Q: What is the target, and where does the binder sit?

A: It is a bacterial protein containing a dinitrogenase iron-molybdenum cofactor biosynthesis domain. The binder, a nanobody, is modelled against a helix, neighbouring strands and nearby loops. All structures and outcomes here come from computation, not measurement.

Q: Both chains are numbered sequentially, without antibody numbering.

Target: MKIGLLCDALGYKLMGAENAGHVKIYTIEDGALHEEEVKRIGDTGKLDVLIGKTMSESVVNSVDADIYLLSGADWVIKALEGYVMGTENMKKYRR

Starting binder: DVQLQESGGGSVQAGGSLTLSCTASGLTHNGYFLGWYRQAPGKERELIATIFPSGYLLYKDSVQGRFIITRDNTGDNTKSTVTLQMNRLKPEDTAVYYCNTLDSYTDEQTWGQGTRVTVSS

A model of the two together, with the target as the first chain:
Amino acid sequence: MKIGLLCDALGYKLMGAENAGHVKIYTIEDGALHEEEVKRIGDTGKLDVLIGKTMSESVVNSVDADIYLLSGADWVIKALEGYVMGTENMKKYRR
Amino acid sequence: DVQLQESGGGSVQAGGSLTLSCTASGLTHNGYFLGWYRQAPGKERELIATIFPSGYLLYKDSVQGRFIITRDNTGDNTKSTVTLQMNRLKPEDTAVYYCNTLDSYTDEQTWGQGTRVTVSS
Repeated sequence: MKIGLLCDALGYKLMGAENAGHVKIYTIEDGALHEEEVKRIGDTGKLDVLIGKTMSESVVNSVDADIYLLSGADWVIKALEGYVMGTENMKKYRR
Repeated sequence: DVQLQESGGGSVQAGGSLTLSCTASGLTHNGYFLGWYRQAPGKERELIATIFPSGYLLYKDSVQGRFIITRDNTGDNTKSTVTLQMNRLKPEDTAVYYCNTLDSYTDEQTWGQGTRVTVSS
């Protein structure tokens, strides 16, 4: 499973679509972190999930992924926990 | 304010073991992420192991089974000692290792000073 998070250039801060130039990508397989990468938006390849504080039509149209909003977190690792643990504070983006 | 004190780094031959320790003080609750990251020369800092506030453990797969993260909290949750037992070390494990805490309520993050680990082939 590939989980993408809109982020800063270093891949630490969770961002909204208006401010993000990059995506932090965690590849989780069998409960383990197989890979982590930071890629530019548009260079992510296929993602299963994309999470950001906000979204834009251009970002939504650039990926084939389930999309979630998490406005209450400033860090990608917190958003990762929220998704992996199934927290109810994530809002699914309706296309 | 959270303060971090790291120890345990050094040089070791491939196949050897090291234990990293990080004592976090000034904690105010039990809702912290506690983890270890590393940064090799010319590479980005990467997550090695973290303990989520829920108690769930996440490992990077290349260290799973070799590295063991554990925590030991004081009963009043003001201090936590986070330990990374590193076994069967490989030259590719050579990096500066950083202890990290993240307050899940306030989003405040604290980094350790960094602890150098060198693994010779």

The first variant makes F33Y in CDR1 and F52K in CDR2. Binder F33 packs against target I77, K78 and E81, and F52 against target E81 and M85. Is predicted binding stronger or weaker?

A: Much weaker, with no reliable pose. Losing the ring at 52 may cost helix packing in this setting, but neither substitution is tested alone.

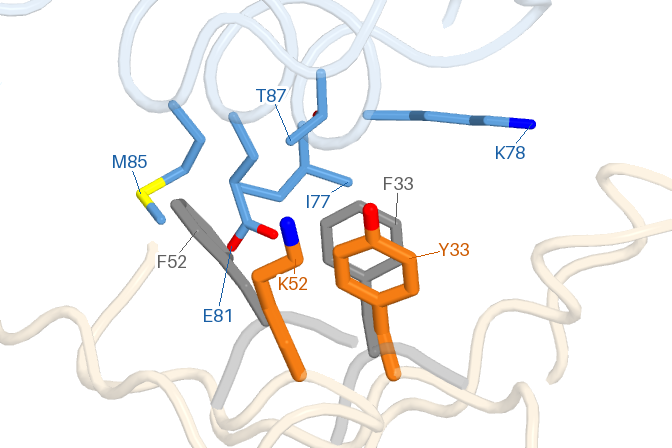
F33Y and F52K near target I77, K78, E81 and M85, with old side chains gray, new ones orange and target residues blue. Dashes in these pictures mark polar contacts in a single prediction; some don't hold up in repeat predictions, and the text doesn't count them.

Q: Take S54I and D107R. Binder S54 grazes target E81 and M85. D107, in CDR3, packs and hydrogen-bonds with target D74 and W75 and forms a salt bridge with K78. Is my colleague right to expect poorer binding?

A: Yes, far poorer in the prediction, and placement is uncertain. Reversing the charge beside target K78 plausibly hurts.

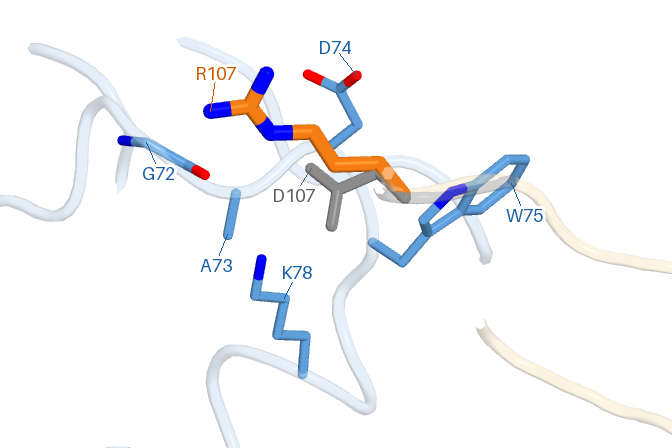
D107R laid onto the earlier pose, near target D74, W75 and K78.

Q: How does pairing F33Y with S104D alter recognition? Binder F33 lies on the helix, and the S104 backbone hydrogen-bonds to target K78.

A: Predicted recognition improves, and this becomes the baseline. Y33 hydrogen-bonds to target E81. D104 keeps the backbone bond and adds a salt bridge to target K78. These polar pairings may together outweigh D104's closeness to the like-charged target E81 and F52's lost contact with target M85.

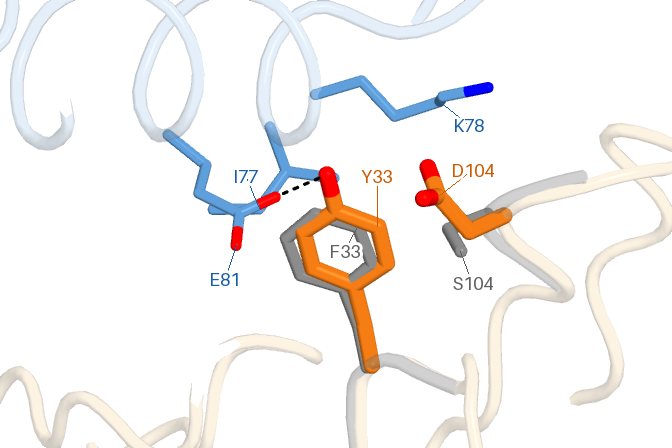
F33Y and S104D near target I77, K78 and E81.

Q: Binder Y33 now touches target K78 and E81, and F52 touches target I77 and E81. Stronger or weaker with Y33D and F52L?

A: Far weaker by prediction, without a dependable pose. Two rings disappear, and aspartate may repel target E81.

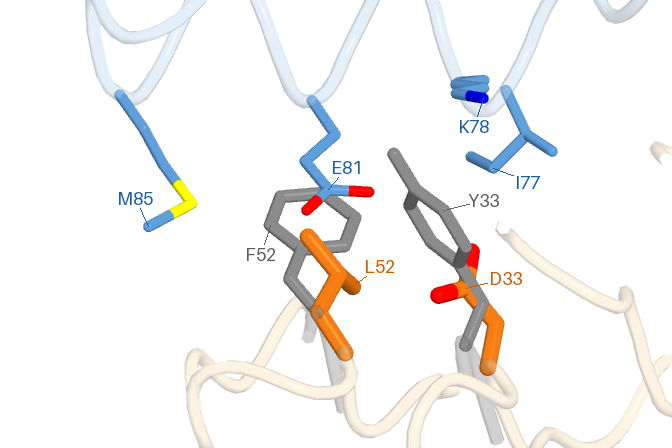
Y33D and F52L near target I77, K78, E81 and M85.

Q: Y33R replaces that same tyrosine, and Y59F changes a CDR2 residue whose backbone bonds to target L33. My colleague expects a loss. Is that so?

A: Yes, a large predicted loss, with no settled pose. Arginine may sit poorly near target K78. Phenylalanine could keep the backbone bond, so the contacts suggest no cost for Y59F.

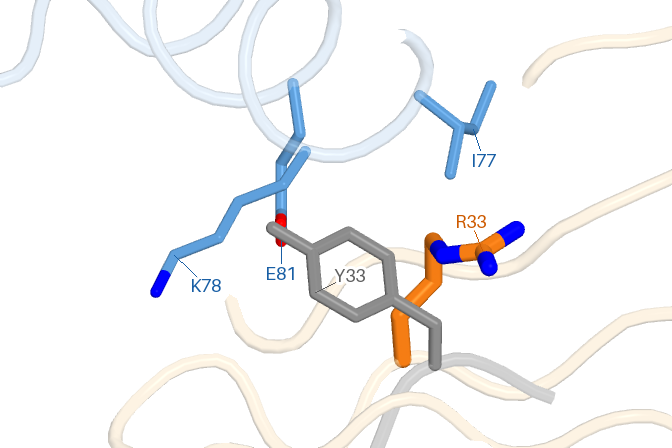
Y33R near target I77, K78 and E81.

Q: Binder L58 packs on target I28, A32 and L33, and Q109 on target W75. How do L58V and Q109R affect recognition?

A: Predicted recognition worsens. R109 still meets target W75, but V58 only brushes target G31 and L33, while Y59 gains a backbone bond to that glycine. Valine seems too short for this hydrophobic patch.

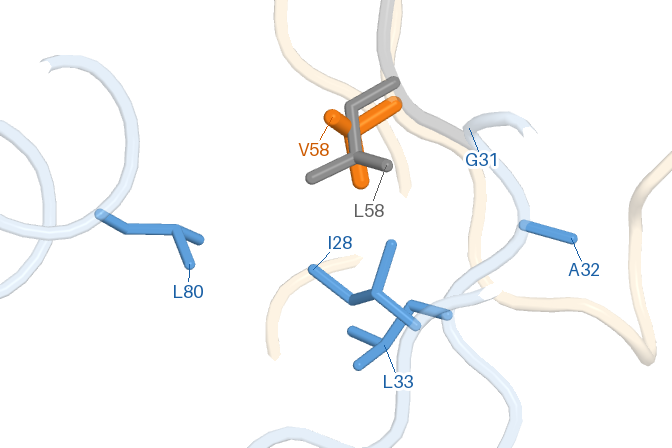
L58V near target I28, G31, A32 and L33.

Q: Consider Y56F with L58A. Binder Y56 rests on target V84 and M85, and L58 on the strand patch. Stronger or weaker?

A: Predicted binding is much weaker, and no clear pose emerges. Alanine removes most of leucine's packing surface, making it the likelier cause.

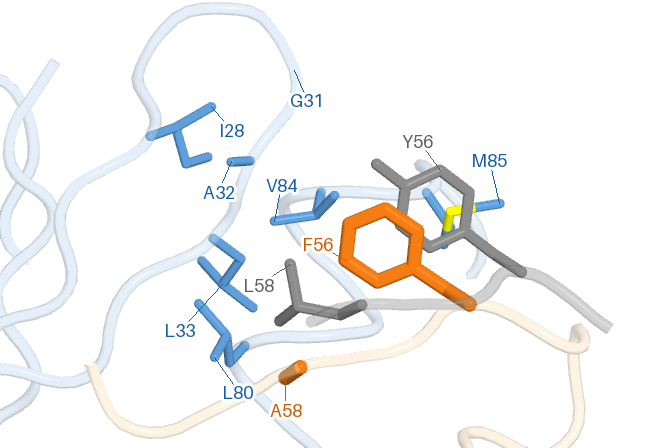
Y56F and L58A near target I28, L33, V84 and M85.

Q: F52L changes the ring on target I77 and E81, and D104S changes the partner of target K78. Does binding fall, as my colleague thinks?

A: Yes, predicted binding falls sharply, leaving no trustworthy pose. Serine cannot form the salt bridge, but the starting design docks with it, which casts suspicion on F52L.

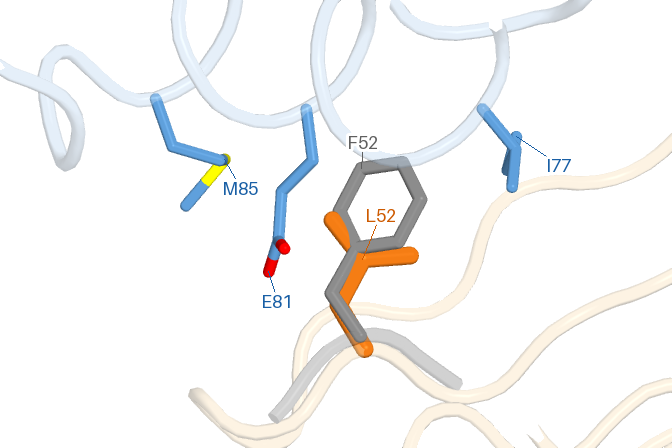
F52L near target I77, E81 and M85.

Q: What happens to recognition with F52N and Y59V, at the helix contact and the backbone link to target L33?

A: It worsens greatly in the model, with placement unresolved. Asparagine offers little packing surface, and valine might disturb the binder's own strand.

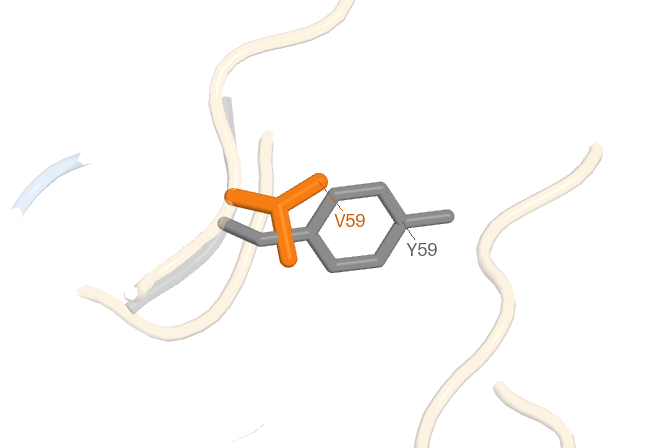
Y59V, with no target residue close enough to draw.

Q: F52R and D107M change the ring on the helix and the aspartate contacting target D74, W75 and K78. Stronger or weaker?

A: Much weaker, as predicted, with no firm pose. Methionine cannot keep the salt bridge, and arginine may fit the ring's space poorly.

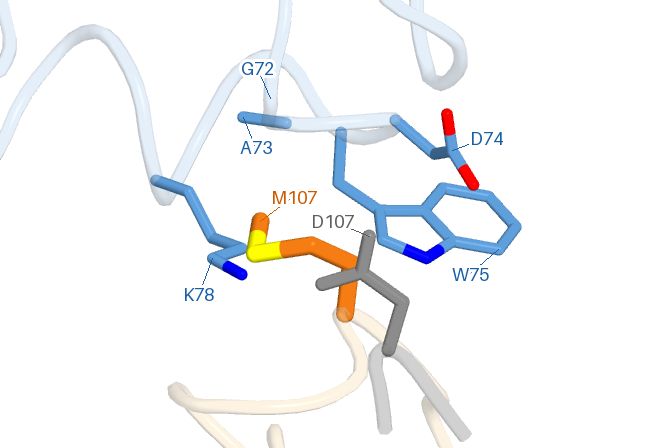
D107M laid onto the earlier pose, near target D74, W75 and K78.

Q: F52Y adds a hydroxyl beside target I77 and E81, and D104E lengthens the partner of target K78. Is my colleague right to expect weaker binding?

A: Yes, far weaker in the prediction, with no convincing pose. Both substitutions are conservative, so the fit may be tight, but the contacts do not explain it.

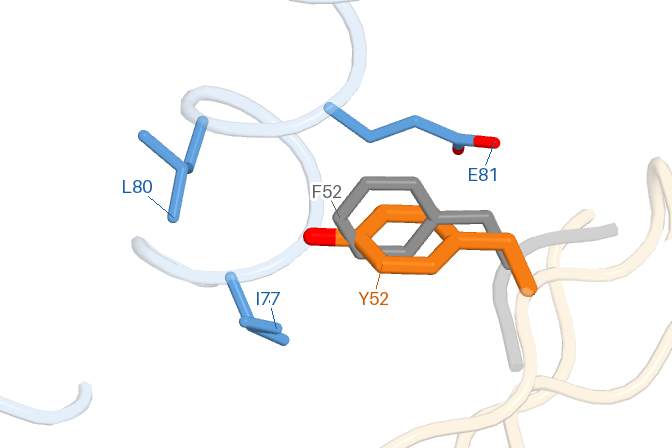
F52Y near target I77, L80 and E81.

Q: How does F52N with P53F alter recognition? Binder F52 packs on the helix, while P53 skims target E81.

A: Predicted recognition drops steeply, and docking is uncertain. A ring at 53 apparently cannot make up for the one removed at 52.

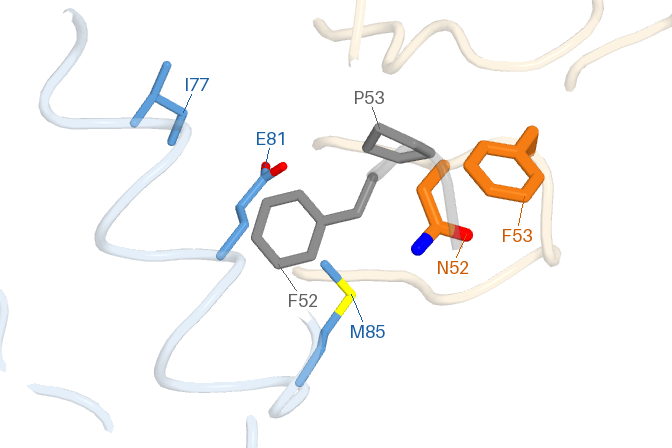
F52N and P53F near target I77, E81 and M85.

Q: Y33R and Y56I replace tyrosines touching target K78 and E81, and target V84 and M85, respectively. Stronger or weaker?

A: Weaker, the prediction says. R33 packs on target I77 without pairing with E81, and I56 hardly reaches target V84. D107 trades packing on target W75 for A73. Reduced helix coverage probably contributes.

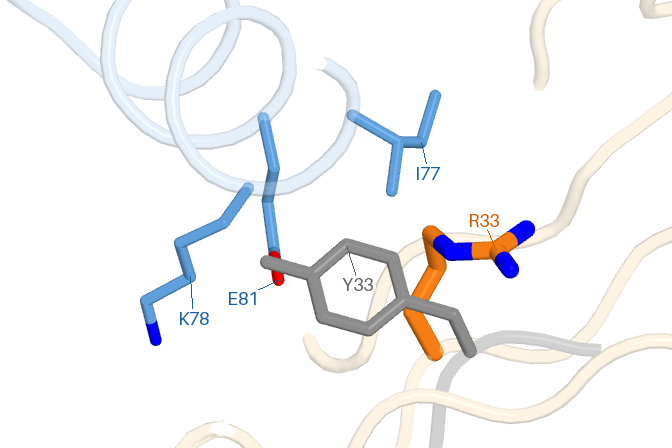
Y33R near target I77, K78 and E81.

Q: F52R returns with Q109Y, changing contacts with the helix and target W75. My colleague expects poorer binding. Is that the result?

A: Yes, predicted binding is far poorer, with no reliable pose. Both F52R variants fare badly, which suggests arginine is unsuitable, though neither isolates it.

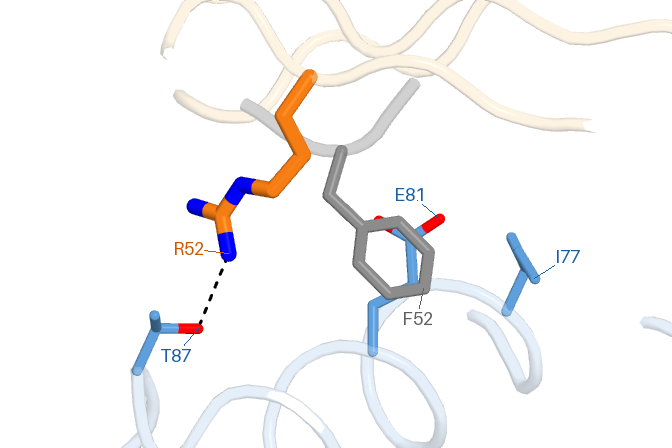
F52R near target I77, E81 and T87.

Q: Binder H29, in CDR1, has no steady target contact, and P53 only grazes target E81. How do H29N and P53S alter recognition?

A: Predicted recognition improves greatly, giving a new baseline. Neither new residue touches the target steadily. Binder Y32 now packs on target K78 and hydrogen-bonds to E81, while Y33 leaves those residues for target I77. The loops may settle differently, perhaps because serine frees the backbone, but credit belongs to the pair.

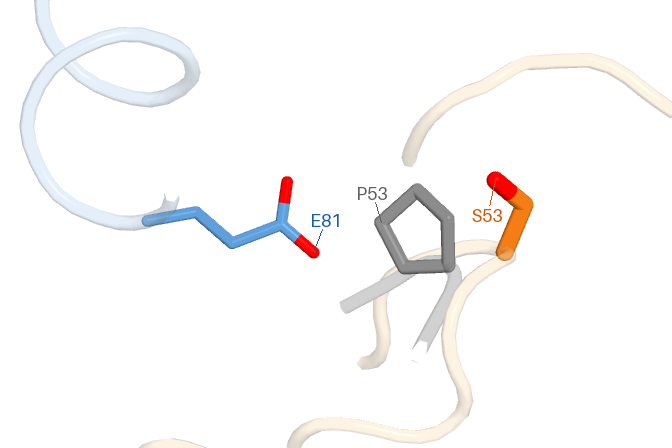
P53S near target E81.

Q: Y32R changes that new contact with target K78 and E81, and F52K the ring on target I77 and E81. Stronger or weaker?

A: Neither; predicted binding is about equal, so the baseline stays. R32 makes no steady contact, but K52 forms a salt bridge with target E81, and Y33 returns to target K78 and E81. These gains may offset losing the bond from S54 to target E81 and Y56's packing on target V84. Unlike in the first variant, lysine is tolerated here.

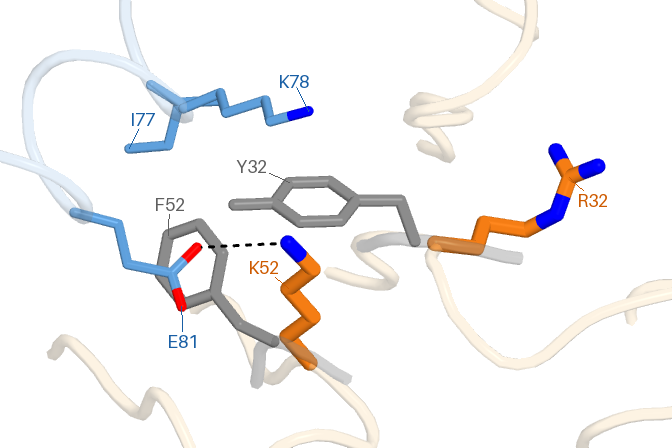
F52K and Y32R near target I77, K78 and E81.

Q: Take N30D and Y56F. Binder N30 lacks steady contacts, and Y56 packs on target E81, V84 and M85. Is my colleague right that binding suffers?

A: No, predicted binding is stronger, and both substitutions enter the baseline. F56 keeps those contacts, and D30 has no steady ones. F52 gains packing on target K78, while Y32 loses that contact and its bond to target E81. Phenylalanine may better suit the nonpolar target V84 and M85, though D30 could act indirectly.

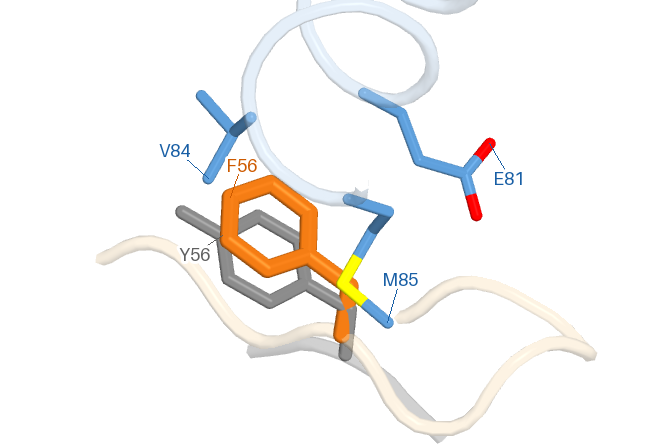
Y56F near target E81, V84 and M85.

Q: Binder S54 hydrogen-bonds to target E81, and L58 packs on target I28, A32 and L33. How do S54R and L58N alter recognition?

A: Predicted recognition worsens severely, with no dependable pose. Asparagine probably suits the hydrophobic patch poorly, and arginine may crowd the serine's space.

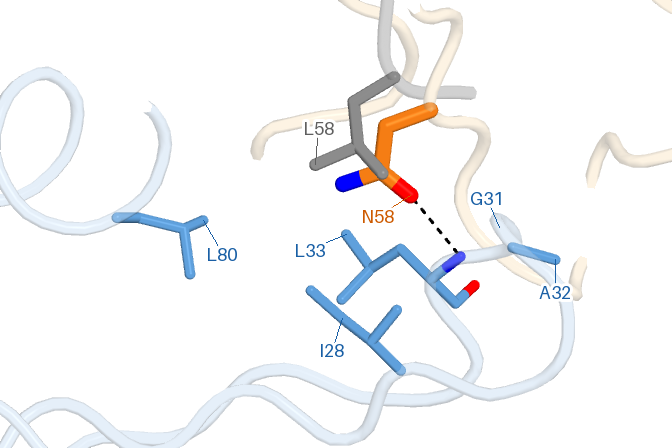
L58N near target I28, A32, L33 and L80.

Q: Which design is best overall?

A: The one carrying H29N, N30D, F33Y, P53S, Y56F and S104D. Its interface is confidently modelled, and its predicted binding is far better than the start's.

Final binder: DVQLQESGGGSVQAGGSLTLSCTASGLTNDGYYLGWYRQAPGKERELIATIFSSGFLLYKDSVQGRFIITRDNTGDNTKSTVTLQMNRLKPEDTAVYYCNTLDDYTDEQTWGQGTRVTVSS

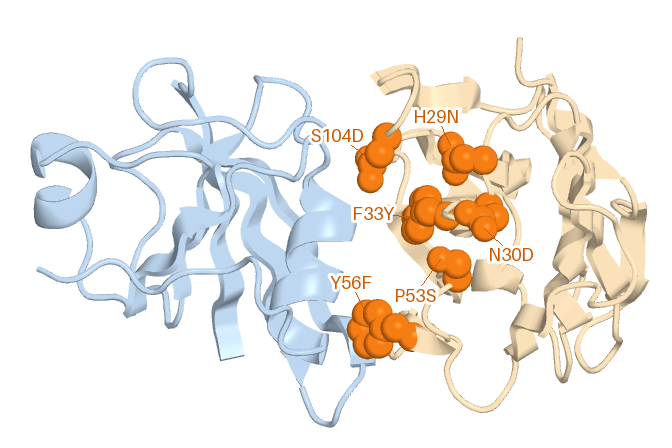
The final complex, with the target pale blue, the binder pale orange and changed side chains as orange spheres.

Q: What does this target want from a binder?

A: The predictions favor rings at binder 33, 52 and 56 along the helix from target I77 to M85, and leucine at 58 on target I28, A32 and L33. They favor aspartates at 104 and 107, which finally pair with target K78 and K13, and serine at 54 bonding to target E81. Binder L47, Y59 and D61 hold the target strand through backbone bonds, while L102, Q109 and W111 cover target W75 and Y12. Loop positions without direct contacts also seem to matter.

They disfavor shorter or polar residues at 58, charges at 33, loss of either aspartate, and most replacements of F52, with lysine tolerated in one setting. Since substitutions come in pairs, each single-position lesson is an inference.